# Shaping a nanobody against an anti-sigma factor antagonist

The target, an anti-sigma factor antagonist from Actinomycetota (possibly one domain of it): MSGAEATEFSVETIGSAHGAPVLAVHGQADLHTAPELRAAITNAIDGGAKGMVVDLSEATFIDSMTLGVLLGAVKRLRPTGGKVGIVCVDPHIRRIFEITLLDRVFSIHTDRAGALAVADGSA

The starting nanobody: QVQLVESGGGLVQPGRSLRLSCAASGYIALKSIMAWYRQAPGKQRELVASIFDIGIAVYADSVKGRFTISRDNGKNTVYLQMNSLKPEDTAVYYCNVILSGYWGQGTQVTVSS

This is the structural model for those sequences.
């Protein structure tokens, strides 16, 4: 996976020392790729994750279907108090969370360490 | 190919209520996030409320506790119940599918003593 112009979609699941997985999203996340992201989230929760981080640093685009998938994770984790942290540095993608007010639902961070602190429940 | 039609605006006195409706046609694939925006003269368009098909609604601070967004998926319609209206709520209210570029024509709400 090249970093400069990542048009090919992928989700990489990364374990962490804090216990919450990091789902690193690359490329365009849209209605065509939403099932793959949903599967990664489902697999993490079924595997026992009590919170998670979705890292959008390498995402080049997200749409309303992708936001719906992320909200599905929130719904799945809510009964146990679990949190979904978002890593987002691209101002265009960050603005999507701001204009939708989803920054009131997700914890938005500029790096994984901050997001993991919230997702692991230590913050 | 997607049409959004707002209705229910009007002139009302402060403290009164209005209910706005947004009927969507021809659009089903991206309806997971529907929103109401408003734009007062000389101001930027601002989000008033949004609703997701998973039962989460989000509100701007200026309307929280007074406005309620809801949706009827069977009628493909989104509503905004506006209670305890104030003069600062005066604006054109627009229905929108978030991130889609599809907007309605807007409905004028005027709150005037």
């Amino acid at each position: 996976m090249s970093g400069a112009e990542a048009t090919e979609f992928s989700v990489e699941t990364i374990g962490s020392a804090h216990g919450a997985p990091v789902l690193a999203v690359h490329g365009q996340a849209d209605l065509h790729t939403a099932p793959e992201l949903r599967a990664a989230i489902t697999n993490a929760i079924d595997g026992g994750a009590k919170g998670m981080v979705v890292d959008l640093s390498e995402a080049t685009f997200i749409d309303s279907m992708t936001l719906g998938v992320l909200l599905g994770a929130v719904k799945r984790l809510r009964p146990t108090g679990g949190k979904v942290g978002i890593v987002c540095v691209d101002p265009h993608i960050r603005r999507i969370f701001e204009i939708t007010l989803l920054d009131r639902v997700f914890s938005i961070h500029t790096d994984r360490a901050g997001a993991l602190a919230v997702a692991d429940g230590s913050a | 190919q997607v049409q959004l039609v707002e209705s229910g605006g009007g002139l009302v006195q402060p403290g009164r209520s209005l209910r706005l409706s947004c009927a969507a046609s021809g659009y089903i694939a991206l309806k997971s996030i529907m929103a109401w925006y408003r734009q007062a003269p000389g101001k930027q368009r601002e989000l008033v409320a949004s609703i997701f098909d998973i039962g989460i609604a989000v509100y701007a601070d200026s309307v929280k506790g007074r406005f309620t967004i809801s949706r009827d998926n069977g009628k493909n319609t989104v509503y905004l119940q506006m209670n305890s209206l104030k003069p600062e709520d005066t604006a054109v209210y627009y229905c929108n599918v978030i991130l889609s570029g599809y907007w309605g024509q807007g409905t004028q709400v005027t709150v005037s003593s």

The target site is largely helical, including Ser64, Leu67, Gly68, Leu71, Lys75, Thr100 and Arg104, with Asp63 and Leu101 in loops. Every structure and outcome here comes from prediction rather than experiment.

Numbering is sequential along each chain, not by an antibody scheme. All mutations are in the nanobody, and each variant is compared with the parent sequence, the best design so far. Initially that is the starting nanobody, which the prediction cannot place reliably on the target.

## Leu33 and Ser54

What happens with leucine in place of Ile33 in CDR1 and serine in place of Ile54 in CDR2?

Result: The variant scores level with the parent sequence, which stays. Leu33 only grazes the target's Ser64 and Leu67, and Ser54 its Lys75.

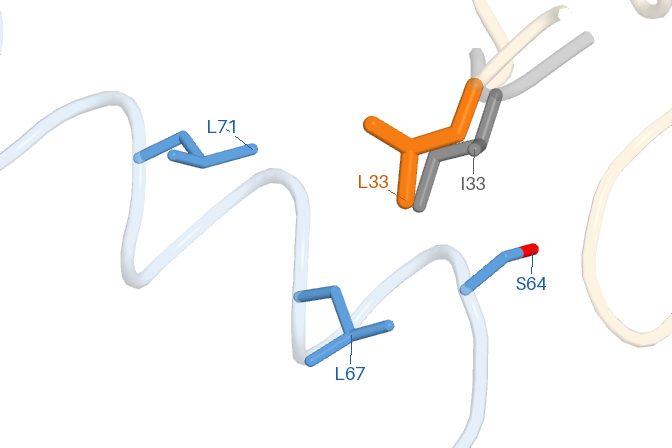
Leucine in place of Ile33 near target Ser64, Leu67 and Leu71, with the old side chain gray, the new orange and the target blue. These views use one predicted model apiece and draw its polar contacts as dashes; the discussion ignores those that don't recur across predictions.

## Gly54 and Ala58

How about trimming CDR2, with glycine in place of Ile54 and alanine in place of Val58?

Result: Predicted binding is essentially unchanged, and neither mutation is kept. Ala58 rests on the target's Leu101, while Gly54 hardly reaches its Lys75.

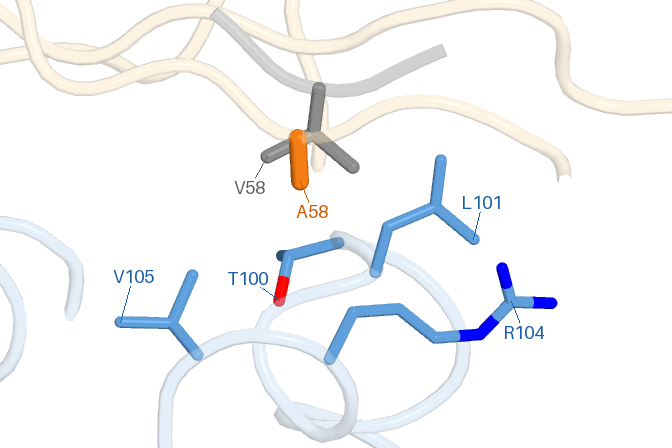
Alanine in place of Val58, with target Thr100, Leu101, Arg104 and Val105.

## Tyr56 and Phe59

What follows from tyrosine in place of Ile56 and phenylalanine in place of Tyr59, both in CDR2?

Result: This variant scores below the parent sequence and is dropped. Neither has a reliable pose, so contacts cannot explain the difference.

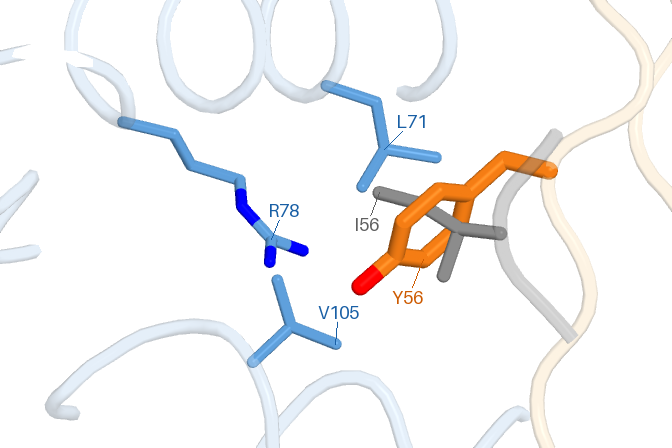
Tyrosine in place of Ile56, with target Leu71, Arg78 and Val105.

## Val33 and Tyr52

What about valine in place of Ile33, with tyrosine in place of Phe52 in CDR2?

Result: The pair is predicted to boost binding and joins the parent sequence. A defined pose emerges: Tyr52 lies against the target's Gly68, Leu71 and Gly72 and hydrogen-bonds to the Gly68 backbone, while Val33 brushes its Leu71. Glycines leave a helix backbone exposed, which plausibly suits a hydroxyl-bearing ring, though either mutation could contribute.

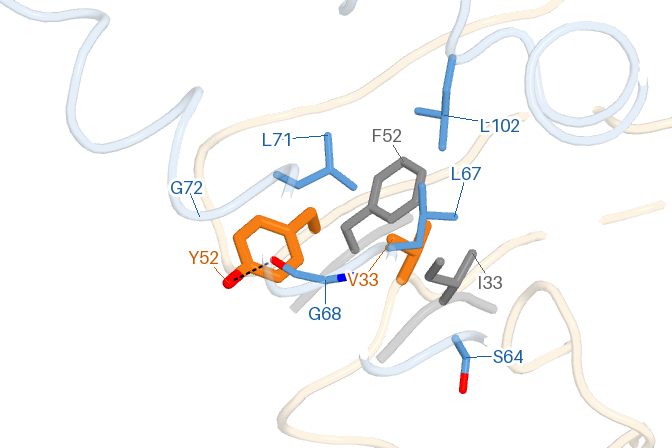
Tyrosine in place of Phe52 and valine in place of Ile33, with target Leu67, Gly68, Leu71 and Gly72.

## Asn58 and Phe98

How does the design take asparagine in place of Val58 and phenylalanine in place of Ile98 in CDR3?

Result: It scores far below the parent sequence, so both are discarded. Val58 had packed against the target's Leu101 and Ile98 against its Thr100; now the pose is uncertain. A polar amide may suit the leucine poorly, or the ring may crowd the threonine.

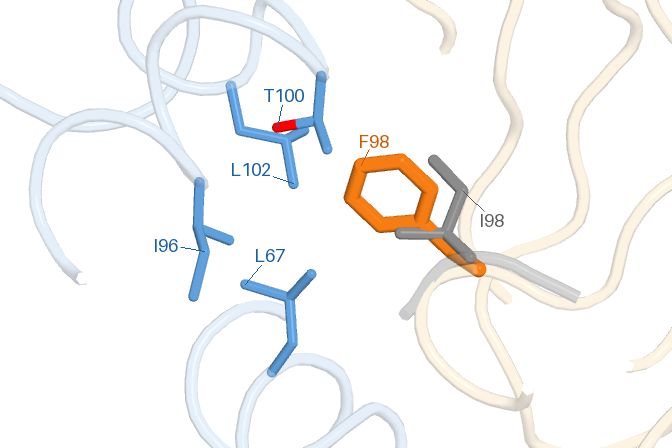
Phenylalanine in place of Ile98, overlaid on the parent's pose, with target Leu67, Ile96, Thr100 and Leu102.

## Ile33 and Gln56

What comes of isoleucine in place of Val33 and glutamine in place of Ile56?

Result: These mutations are predicted to diminish binding greatly and are left behind. No dependable pose remains. Ile56 had nestled among the target's Leu71, Val74, Lys75 and Val105, a largely greasy patch that glutamine probably fits badly, although Ile33 may share the blame.

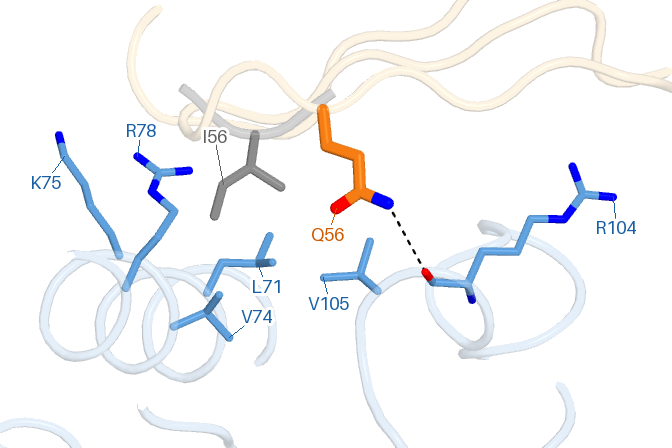
Glutamine in place of Ile56, with target Leu71, Val74, Lys75 and Val105.

## Asp54 and Leu98

What do aspartate in place of Ile54 and leucine in place of Ile98 do?

Result: The variant scores above the parent sequence and replaces it. Ile54 had no stable contact, whereas negative Asp54 forms a salt bridge with the target's Lys75. Leu98 keeps the packing on target Thr100 and adds a backbone hydrogen bond to Ser64. The nanobody's Leu99 also reaches Thr100, and these gains apparently outweigh its Gly55 losing a hydrogen bond to target Arg78.

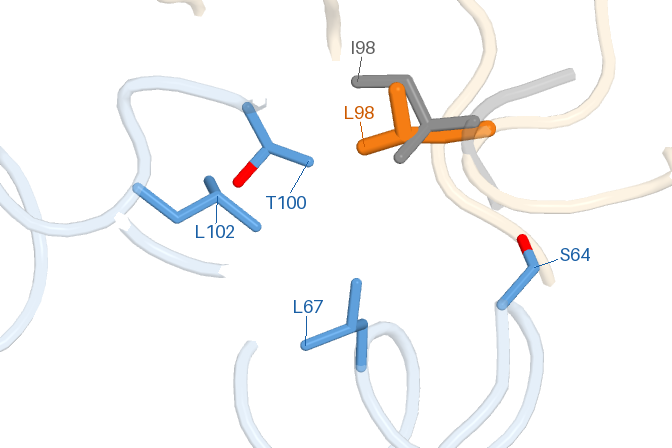
Leucine in place of Ile98, with target Ser64, Leu67 and Thr100.

## Leu33 and Phe52

What is the effect of leucine in place of Val33 and phenylalanine in place of Tyr52?

Result: Predicted binding diminishes sharply, and the parent sequence stands. Leu33 presses on the target's Leu67, which Val33 only skimmed. Phe52 retains target Leu71 but, lacking a hydroxyl, loses the bond to Gly68. The nanobody's Asp53 and Asp54 both lose their salt bridges to target Lys75, suggesting that CDR2 shifts.

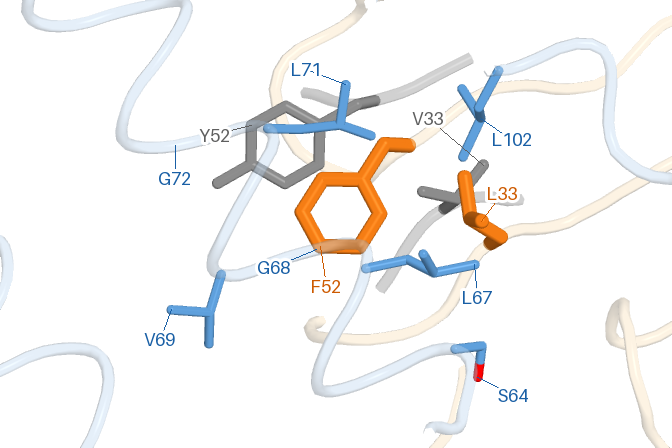
Phenylalanine in place of Tyr52 and leucine in place of Val33, with target Leu67, Gly68, Leu71 and Gly72.

## Ser52 and Gln53

What about serine in place of Tyr52 and, next door, glutamine in place of Asp53?

Result: Together they are predicted to boost binding greatly, giving a new parent sequence. Ser52 touches only the target's Leu71, and Gln53 takes over the packing on Gly68. Both salt bridges to target Lys75 disappear, though Asp54 now packs against it, and Val33 settles onto target Leu67. Removing the ring may let the loops sit more snugly, but the two mutations cannot be separated.

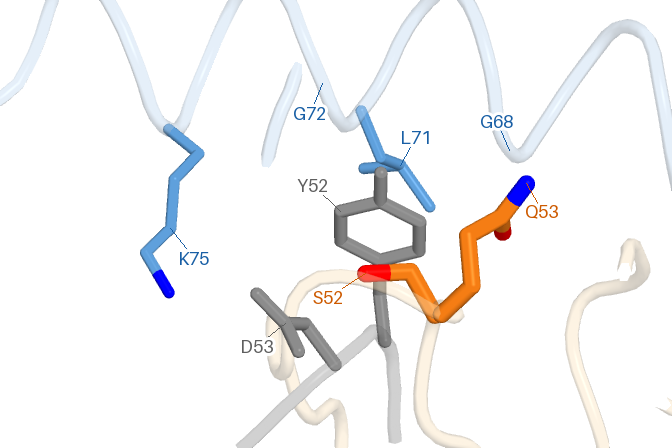
Serine in place of Tyr52 and glutamine in place of Asp53, with target Gly68, Leu71, Gly72 and Lys75.

## Phe52 and Ile98

What happens with phenylalanine in place of Ser52 and isoleucine in place of Leu98?

Result: The variant scores far below the parent sequence and is set aside. Ser52 had met the target's Leu71, and Leu98 its Ser64 and Thr100, but the complex no longer has a reliable pose. Perhaps this arrangement leaves little room for a ring.

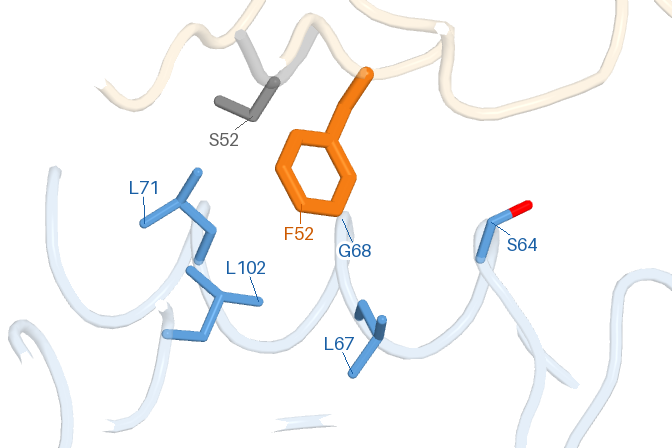
Phenylalanine in place of Ser52, with target Leu67, Gly68 and Leu71.

## Leu33 with Phe52, beside Gln53

How does this parent sequence respond to leucine in place of Val33 and phenylalanine in place of Ser52?

Result: Binding is predicted to diminish steeply, so neither stays. The positions still touch the target's Leu67 and Leu71, respectively, but residue 33 loses its backbone hydrogen bond to target Ser64, and Ile56 leaves target Lys75. Extra bulk may hold the loops off the helix.

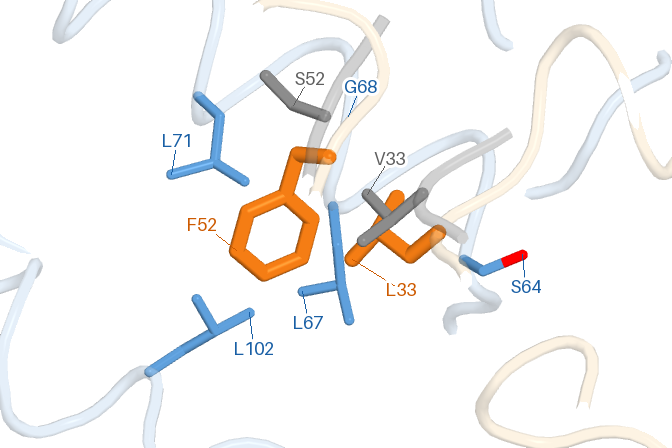
Leucine in place of Val33 and phenylalanine in place of Ser52, with target Ser64, Leu67 and Leu71.

## Ile58 and Pro98

What follows from isoleucine in place of Val58 and proline in place of Leu98?

Result: This pair scores well below the parent sequence and is dropped. Ile58 extends beyond the target's Leu101 to Leu102 and Val105. Pro98, however, loses the hydrogen bond to target Ser64 and hardly meets Thr100, which Leu99 also leaves. Proline restricts the backbone and lacks an amide hydrogen, so it may distort CDR3.

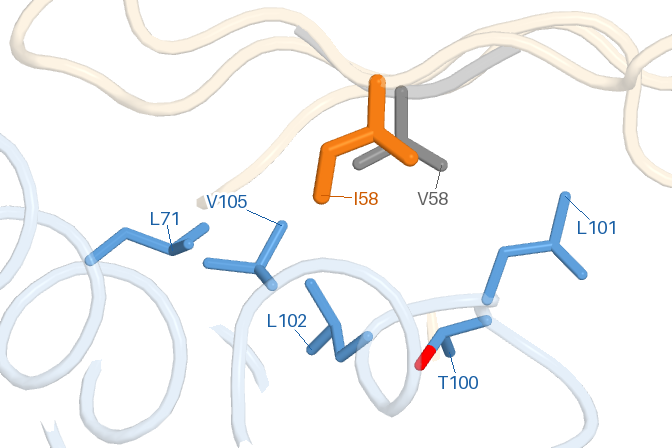
Isoleucine in place of Val58, with target Leu101, Leu102 and Val105.

## Trp52 and Ile99

What about tryptophan in place of Ser52 and isoleucine in place of Leu99 in CDR3?

Result: The mutations are predicted to diminish binding severely and are not kept. Trp52 spreads beyond the target's Leu71 to Leu67, Gly68 and Leu102. Ile99 keeps target Thr100 and gains Ser64, but gives up Asp63, Leu67 and Ile96. In CDR1, Lys31 and Val33 lose their hold, so the new packing seems to cost contacts elsewhere.

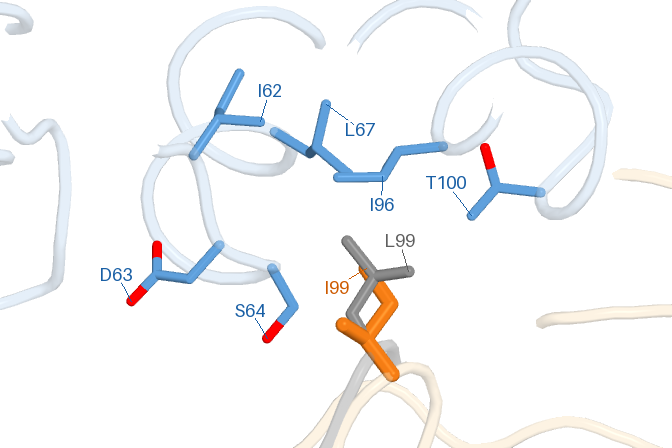
Isoleucine in place of Leu99, with target Asp63, Ser64, Leu67, Ile96 and Thr100.

## Gly54 and Pro98

What do glycine in place of Asp54 and proline in place of Leu98 bring?

Result: The variant scores far below the parent sequence, which is retained. Gly54 preserves a backbone hydrogen bond to the target's Lys75 but loses the packing there. Pro98 touches target Thr100, yet the Ser64 bond and Leu99's contact with Thr100 vanish again, casting suspicion on proline.

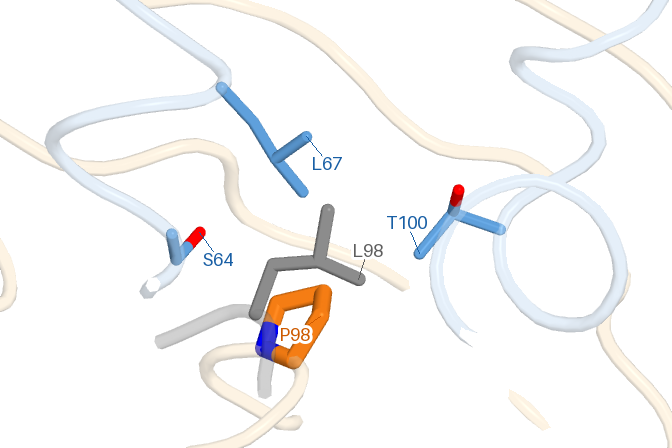
Proline in place of Leu98, with target Ser64, Leu67 and Thr100.

## Arg59 and Ile98

How does the design fare with arginine in place of Tyr59 and isoleucine in place of Leu98?

Result: It scores about even with the parent sequence, which continues unchanged. Arg59 keeps the hydrogen bond to the target's Arg104, made through the backbone. Ile98 maintains the Ser64 bond and Thr100 packing on the target. That tolerance suggests Phe52 caused the earlier drop when paired with Ile98.

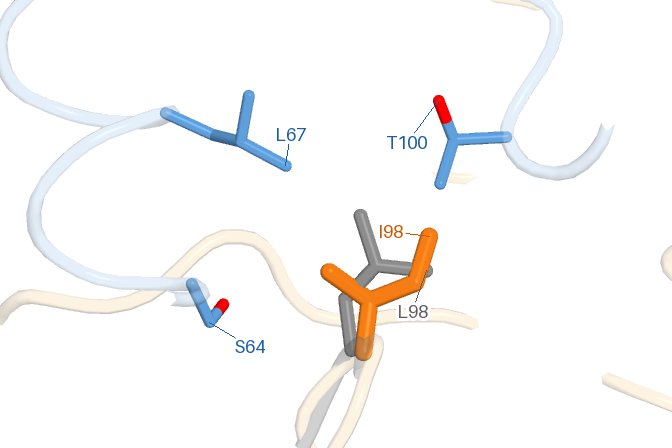
Isoleucine in place of Leu98, with target Ser64, Leu67 and Thr100.

## His53 and Leu56

What comes of histidine in place of Gln53 and leucine in place of Ile56?

Result: They are predicted to diminish binding and are discarded. His53 loses the target's Gly68 and finds no lasting partner. Leu56 meets target Val74 instead of Leu71, Lys75 and Arg78, hinting that shape matters here as well as greasiness.

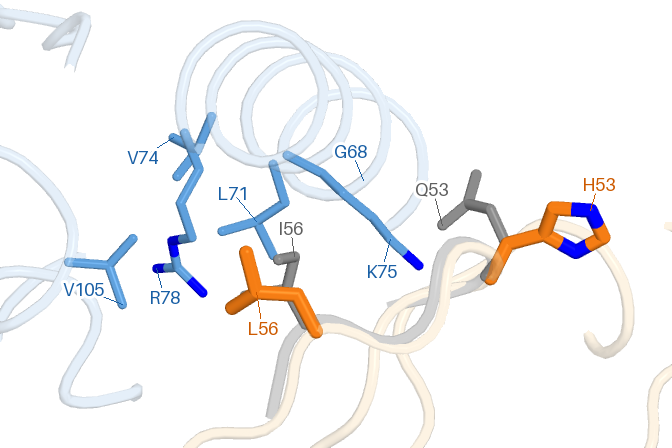
Leucine in place of Ile56 and histidine in place of Gln53, with target Gly68, Leu71, Val74, Lys75 and Arg78.

## Arg28 and Ala33

What happens in CDR1 with arginine in place of Ile28 and alanine in place of Val33?

Result: The variant falls far below the parent sequence in score and is abandoned. Its pose is unresolved. Ile28 had only brushed the target's Met65, whereas Val33 engaged Ser64 and Leu67. Alanine may be too short to do so, though the added charge could also matter.

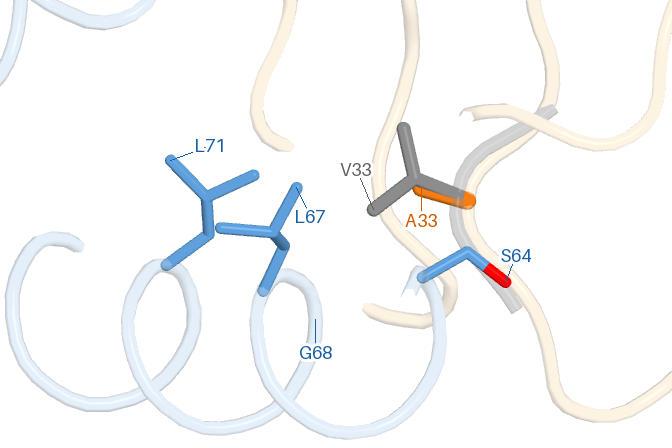
Alanine in place of Val33, with target Ser64, Leu67, Gly68 and Leu71.

## Gln32 and Val98

What about glutamine in place of Ser32 in CDR1, with valine in place of Leu98?

Result: Predicted binding diminishes substantially, so the parent sequence holds. Gln32 packs against the target's Ser64, which serine merely grazed. Val98 keeps its hydrogen bond to Ser64, but both it and Leu99 lose target Thr100, possibly because valine lacks the reach.

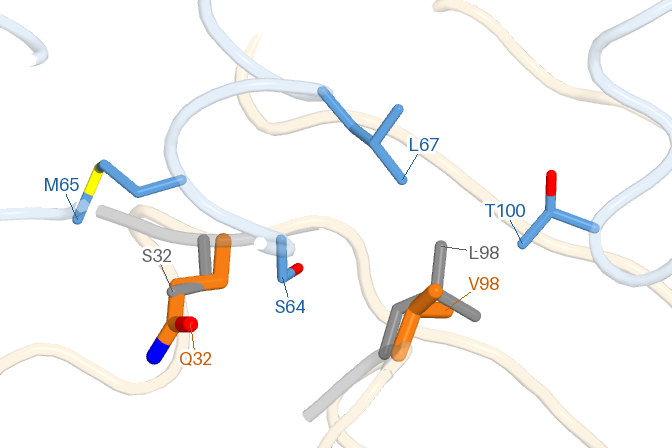
Valine in place of Leu98 and glutamine in place of Ser32, with target Ser64, Met65 and Thr100.

## Tyr32 and Met58

What is the effect of tyrosine in place of Ser32 and methionine in place of Val58?

Result: This variant scores far below the parent sequence and is not adopted. Tyr32 turns light touches on the target's Ser64 and Met65 into packing, while Met58 trades target Leu101 for Leu102 and Val105. These contacts do not clearly explain so large a drop.

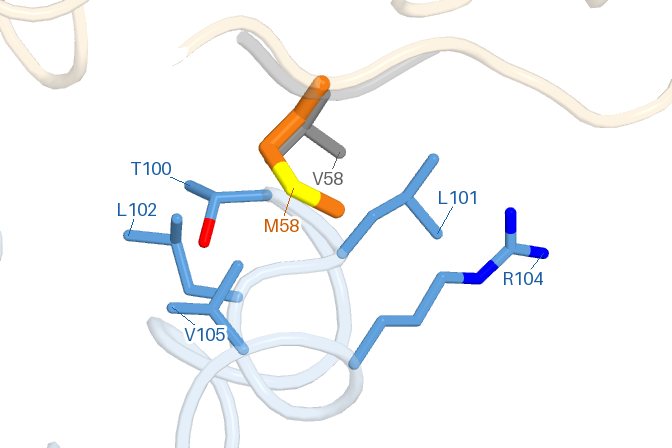
Methionine in place of Val58, with target Leu101, Leu102 and Val105.

## The resulting nanobody

The best design carries Val33, Ser52, Gln53, Asp54 and Leu98. It scores far above the start and has a confidently predicted interface.

Its sequence: QVQLVESGGGLVQPGRSLRLSCAASGYIALKSVMAWYRQAPGKQRELVASISQDGIAVYADSVKGRFTISRDNGKNTVYLQMNSLKPEDTAVYYCNVLLSGYWGQGTQVTVSS

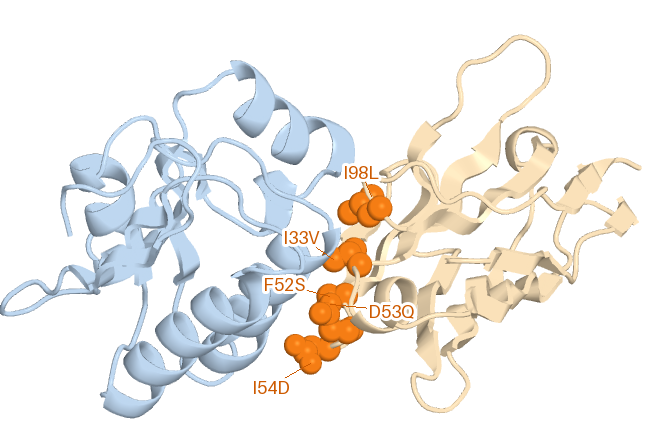
The whole complex, target pale blue and nanobody pale orange, with side chains that differ from the start as orange spheres.

## What this target wants from a binder

The predictions favor compact side chains along the target helix running from Ser64: Val33 against Leu67, Ser52 against Leu71 and Gln53 over Gly68. Farther along, they favor Asp54 beside target Lys75 and branched, hydrophobic Ile56 against Leu71, Lys75 and Arg78. Salt bridges to Lys75 appear dispensable.

Around the target's Thr100 and Leu101, they favor aliphatic packing from Val58, Leu99, framework Leu47 and leucine or isoleucine at 98. Backbone hydrogen bonds link nanobody positions 33 and 98 to target Ser64, 54 to Lys75 and 59 to Arg104. At the edges, Lys31 rests on target Met65 and framework Asp61 forms a salt bridge with target Arg104.

With the caution that all mutations come in pairs, the predictions disfavor phenylalanine or tryptophan at 52, larger residues at 32, departures from Val33, Ile56 or Val58 in the settled interface, and proline, valine or phenylalanine at 98. Added bulk often makes new contacts yet scores lower, so a fit that preserves the neighboring contacts seems to matter most.